# An antibody Fv against a bacterial antitoxin

Our target is a bacterial antitoxin: MQVDAINIDPEILSGTPVFKGTRVAVKTLFDYIGTGESLKDFLQDFPSVQEKQALDVLQFAGRVVVSEKILLDENSAR

Our starting Fv, numbered sequentially along each chain, is: VH: QVQLVQSGAEVKKPGASVKVSCKASGYTFRIAYIHWVRQAPGQGLEWMGYILPFDDEIKYNEKFKGKATMTSDTSASTAYMELSSLRSDDTAVYYCARQLQPGFAFDYWGQGTTVTVSS VL: DIVMTQSPSTLSASVGDRVTITCKASQSISDDLAWYQQKPGKAPKLLISDADSLESGVPSRFSGSGSGTEFTLTISSLQPDDFATYFCQQYKSSSATFGQGTKLEIK

Every structure and binding change we discuss is computed by a model rather than measured.

## The heavy-chain loops and a light-chain salt bridge

We begin with heavy-chain T28Y + light-chain D50Y. The threonine rests against target Y32 and E37 and hydrogen-bonds to D45, while the aspartate forms a salt bridge with target R23. The predicted interface is likely worse than that of the template, meaning our best design so far. The variant has no reliable pose, and we cannot say which tyrosine is responsible.

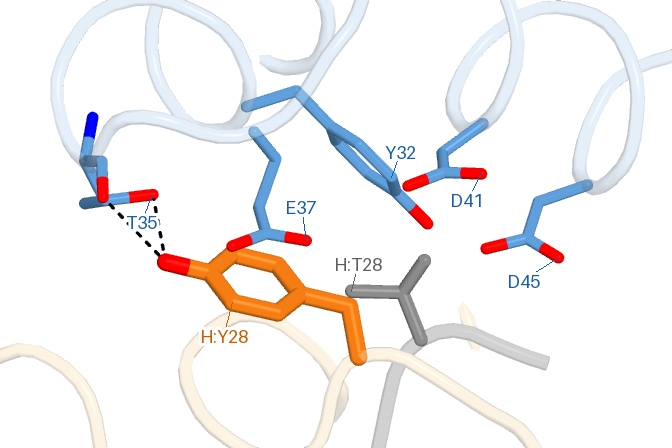
Heavy-chain T28Y, old side chain gray and new orange, with target Y32, E37 and D45 in blue. Here and below, any dashes link polar atoms that lie close in one sampled model; the text counts only contacts that most of the models share.

Next comes heavy-chain T28S + L100M, changing that same threonine and a CDR-H3 leucine that leans on target F46. Following these edits, the complex shows impaired predicted binding. Its geometry is uncertain, so contacts offer no explanation.

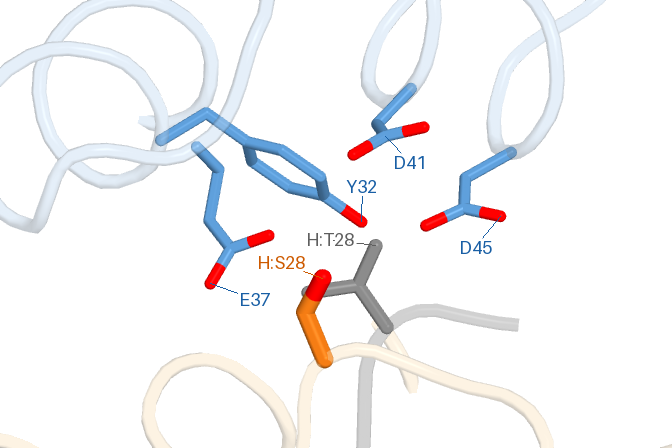
Heavy-chain T28S near target Y32, E37 and D45.

Now take heavy-chain L100F alone, placing a ring where leucine meets target F46. Benchmarked against the template, it ranks far lower for predicted binding. We have no dependable structure, but perhaps this spot cannot accommodate a bulky, rigid side chain.

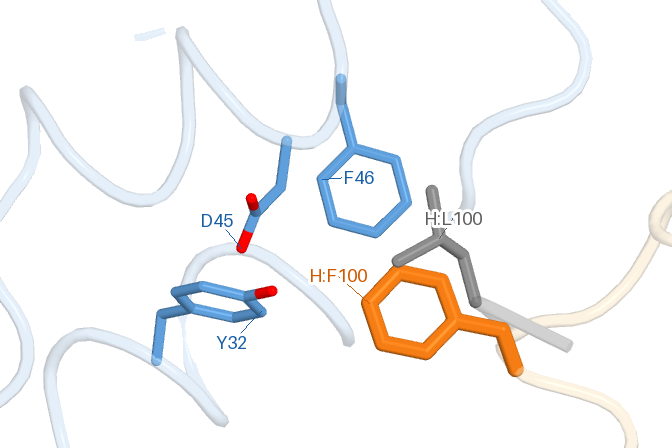
Heavy-chain L100F beside target Y32, D45 and F46.

## CDR-H1 and the end of a target helix

Heavy-chain R30Y replaces an arginine that lies against target T35, hydrogen-bonds to its backbone and side chain, and forms a salt bridge with E37. Given this edit, the model expects greatly diminished binding. It cannot place the variant confidently, but tyrosine lacks arginine's charge and multiple hydrogen-bond donors, which plausibly explains the loss.

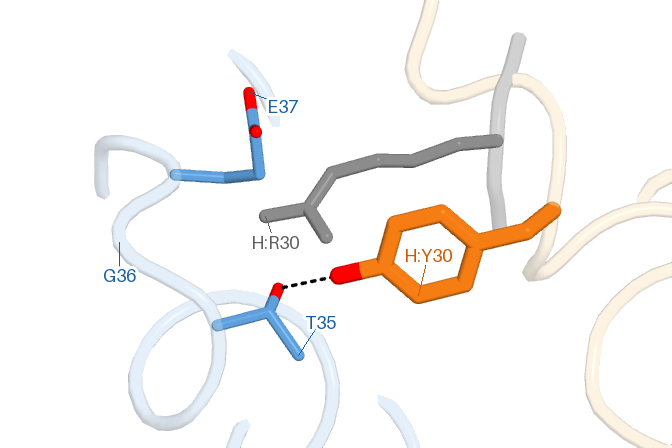
Heavy-chain R30Y with target T35, G36 and E37.

What about heavy-chain R30L, exchanging that same partner of target T35 and E37 for leucine? This variant probably binds far worse, according to the prediction. Again no clear pose emerges. With both aromatic and aliphatic replacements falling behind, we infer that arginine's polar bonds matter.

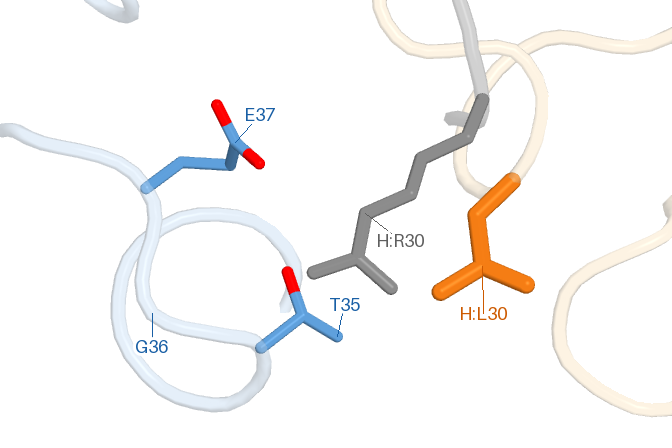
Heavy-chain R30L with target T35, G36 and E37.

Next door, heavy-chain I31L swaps an isoleucine touching target Y32 for its isomer. Under this edit, predicted affinity moves sharply upward, and we have a new template. Leucine still meets target Y32, and heavy-chain R30 now also packs against target E37. Moving the branch point away from the backbone may let the loop settle more snugly.

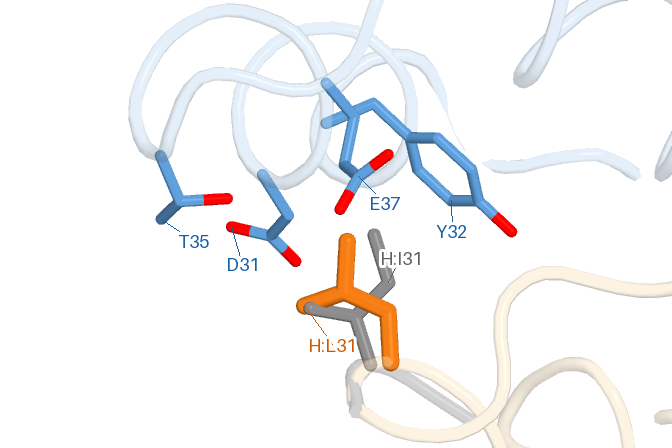
Heavy-chain I31L among target D31, Y32, T35 and E37.

## CDR-H3 and the rim of the interface

Heavy-chain Q101F replaces a glutamine that hydrogen-bonds to target T28 and to the backbone of R23 and A25, while touching V24, A25 and F46. The modelled interface is likely far worse than the template's. The pose is unresolved, but a phenyl ring cannot make those hydrogen bonds and may leave buried polar groups without partners.

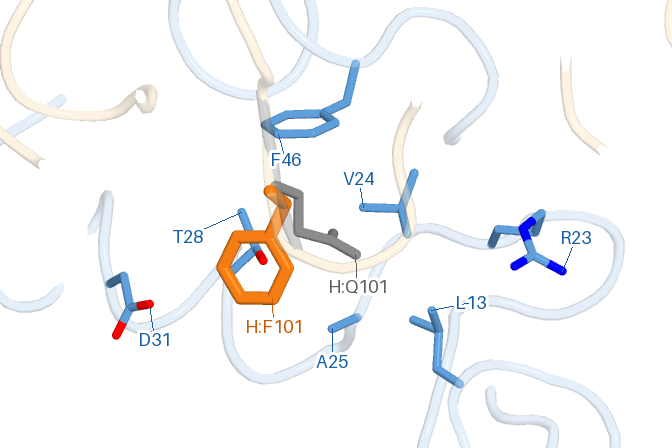
Heavy-chain Q101F laid onto the earlier design's pose, with target R23, V24, A25 and T28.

Heavy-chain Y27F removes the hydroxyl from a tyrosine that only grazes target D45. Following this edit, the complex shows improved predicted binding, so we carry it forward. Phenylalanine makes the same glancing contact, which leaves the gain unexplained.

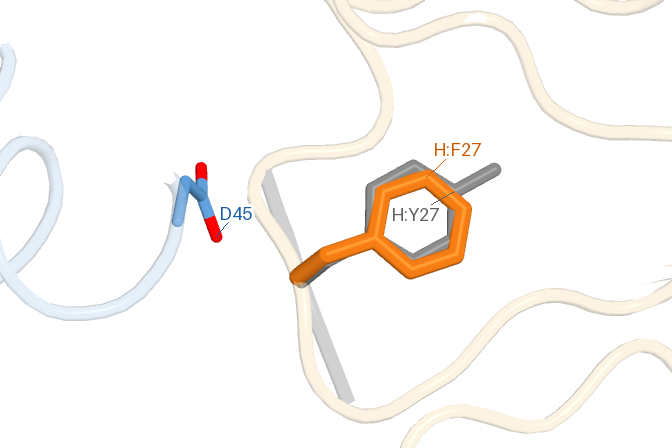
Heavy-chain Y27F near target D45.

Now consider heavy-chain D55K + F104L. The aspartate has no lasting contact with the target, whereas the phenylalanine covers target R23, V24 and F46. Against the template, this variant ranks higher for predicted binding, and both edits stay.

You might not guess that from the contacts. The leucine retains only target R23, and the lysine sits near target K27, a like charge. Heavy-chain L31 does gain packing against target D31, which may help, but we cannot credit either edit individually.

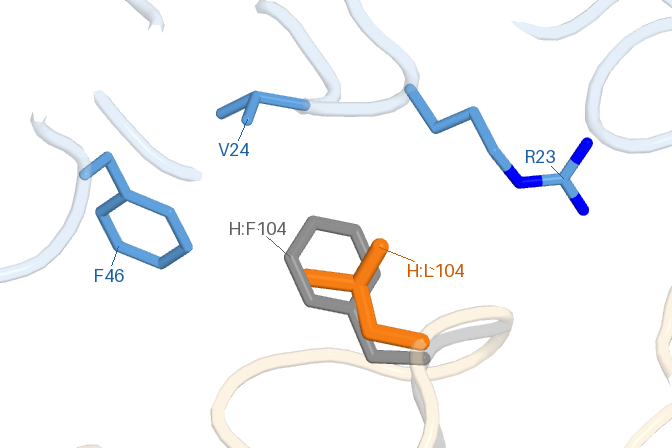
Heavy-chain F104L with target R23, V24 and F46.

## Around target Y32, F46 and R23

Our next step is heavy-chain T28S + L100V. In the template, the threonine contacts target Y32, E37 and D45, and the leucine spans target D45 and F46. Given this pair, the model expects diminished binding.

Serine keeps the threonine's contacts and adds a hydrogen bond to target E37. Valine reaches only target F46, and light-chain K92 loses a hydrogen bond to target S14. Valine's shorter reach is a suspect, though this step alone cannot establish that.

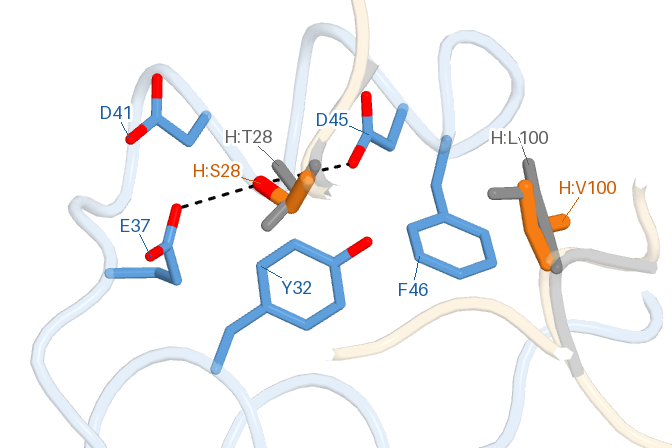
Heavy-chain T28S + L100V with target Y32, E37, D45 and F46.

Light-chain D50V replaces an aspartate that both packs against target R23 and pairs with its charge. The variant probably binds about equally, the model says, so the template stands. Valine preserves the packing without the salt bridge, and heavy-chain L104 loses touch with target R23. This bridge seems dispensable, perhaps because light-chain D32 also pairs with that arginine.

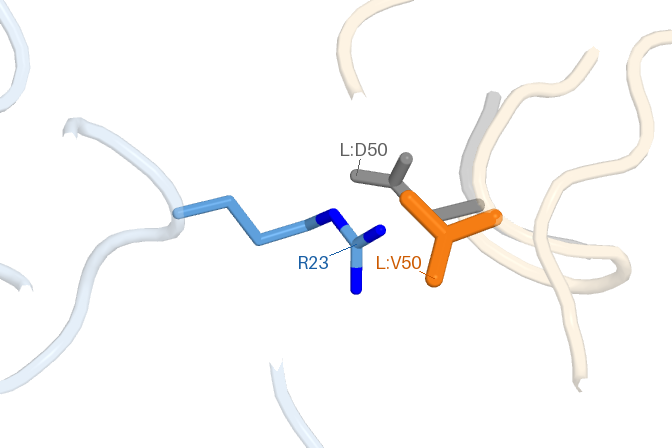
Light-chain D50V beside target R23.

Heavy-chain L31V + L100V shortens two leucines, the first lying across target D31, Y32 and E37, the second across target D45 and F46. Under these edits, predicted affinity drops steeply. The valines keep only target Y32 and F46, respectively, and heavy-chain L104 comes away from target R23. Lost packing is the likely cause.

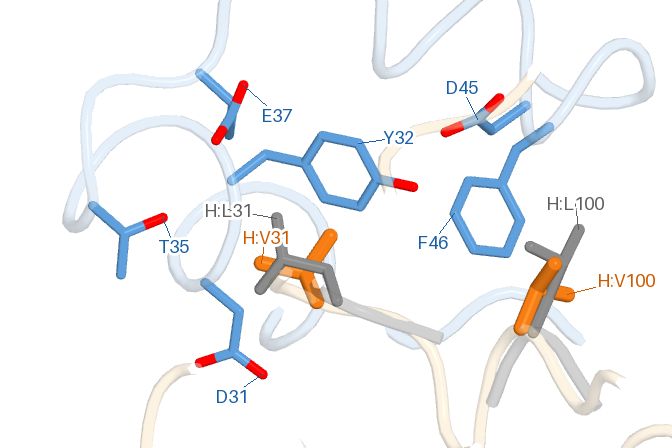
Heavy-chain L31V + L100V with target D31, Y32, E37, D45 and F46.

Let us take heavy-chain T28S by itself, trimming a methyl group beside target Y32, E37 and D45. The computed interface is likely on a par with the template's, and we keep threonine. Serine again adds a hydrogen bond to target E37, and heavy-chain F54 picks up target D31, without evident benefit. This points to heavy-chain L100V as the costly half of T28S + L100V.

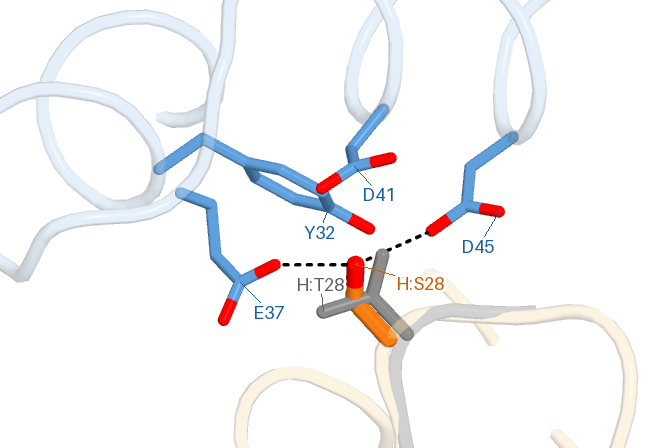
Heavy-chain T28S with target Y32, E37, D41 and D45.

Now we isolate heavy-chain L31V, at the leucine spanning target D31, Y32 and E37. Following this edit, the complex shows weaker predicted binding. Valine holds only target Y32. Heavy-chain F54 gains target D31, but heavy-chain R30 and L104 lose their packing against target E37 and R23, respectively. Valine appears too short here, and the steeper fall with heavy-chain L31V + L100V suggests that both leucines contribute.

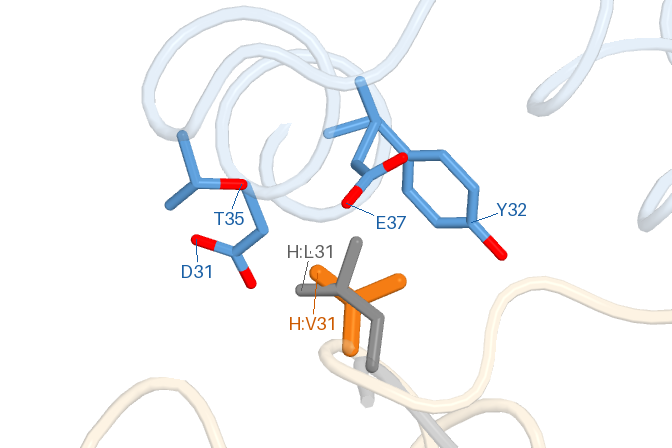
Heavy-chain L31V among target D31, Y32, T35 and E37.

Heavy-chain F27Y + L31V pairs that same shortening with a hydroxyl restored to the ring that skims target D45. Benchmarked against the template, it ranks lower for predicted binding. Tyrosine hardly meets target D45, and valine again touches only target Y32. The valine could account for this loss, so we cannot discern a separate cost for tyrosine.

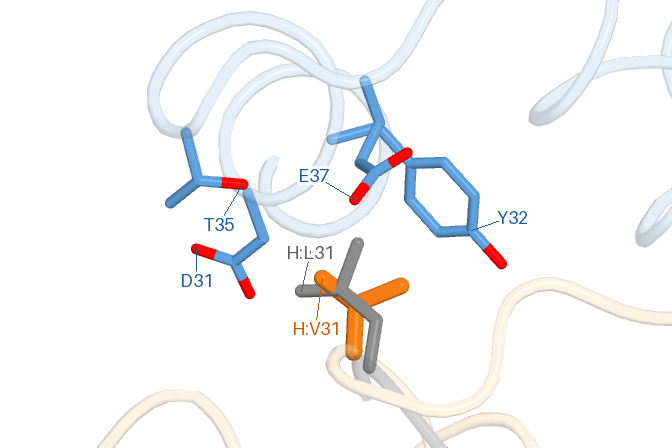
Heavy-chain L31V near target D31, Y32, T35 and E37.

Consider heavy-chain L31K + light-chain D32L. The leucine covers target D31, Y32 and E37, and the aspartate forms a salt bridge with target R23. Given these edits, the model expects essentially unaltered binding, and we keep the template.

Lysine lies along target Y32 and E37 and hydrogen-bonds to T35 and the D31 backbone. The new light-chain leucine merely brushes target L13 and R23. Heavy-chain R30 loses packing against target T35 and E37, and light-chain K92 loses its bond to target S14. Lysine's long carbon chain may stand in for leucine, although gains and losses could also be cancelling.

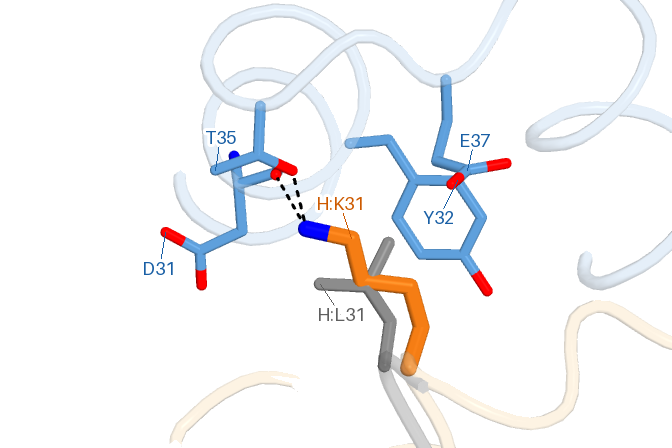
Heavy-chain L31K among target D31, Y32, T35 and E37.

## The whole interface

Our best design carries heavy-chain Y27F + I31L + D55K + F104L and is predicted to bind far better than the start: VH: QVQLVQSGAEVKKPGASVKVSCKASGFTFRLAYIHWVRQAPGQGLEWMGYILPFKDEIKYNEKFKGKATMTSDTSASTAYMELSSLRSDDTAVYYCARQLQPGLAFDYWGQGTTVTVSS VL: DIVMTQSPSTLSASVGDRVTITCKASQSISDDLAWYQQKPGKAPKLLISDADSLESGVPSRFSGSGSGTEFTLTISSLQPDDFATYFCQQYKSSSATFGQGTKLEIK

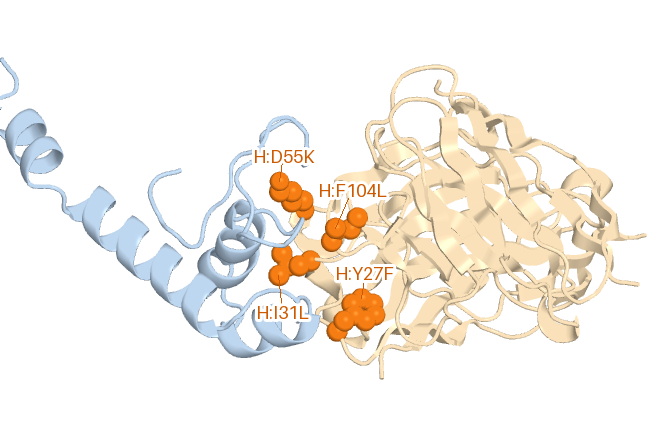
The final complex, target pale blue and binder pale orange, with side chains that differ from the start as orange spheres.

So what does this target want? On the heavy chain, the predictions favor two polar anchors: R30 for target T35 and E37, and Q101 for target T28 and the backbone of R23 and A25. They also favor leucine at heavy-chain 31, against target Y32 and its neighbors, and at heavy-chain 100, against target D45 and F46. Either small hydroxyl side chain serves at heavy-chain 28, and phenylalanine is preferred to tyrosine at 27. Heavy-chain K55 and L104 are supported only as a pair.

The light-chain salt bridges to target R23 look more negotiable, although we never remove both together. What the predictions tell us to avoid lies mainly on the heavy chain: trading either polar anchor for a hydrophobic or aromatic residue, putting a beta-branched side chain at 31, or placing a ring, and probably also a short valine, at 100.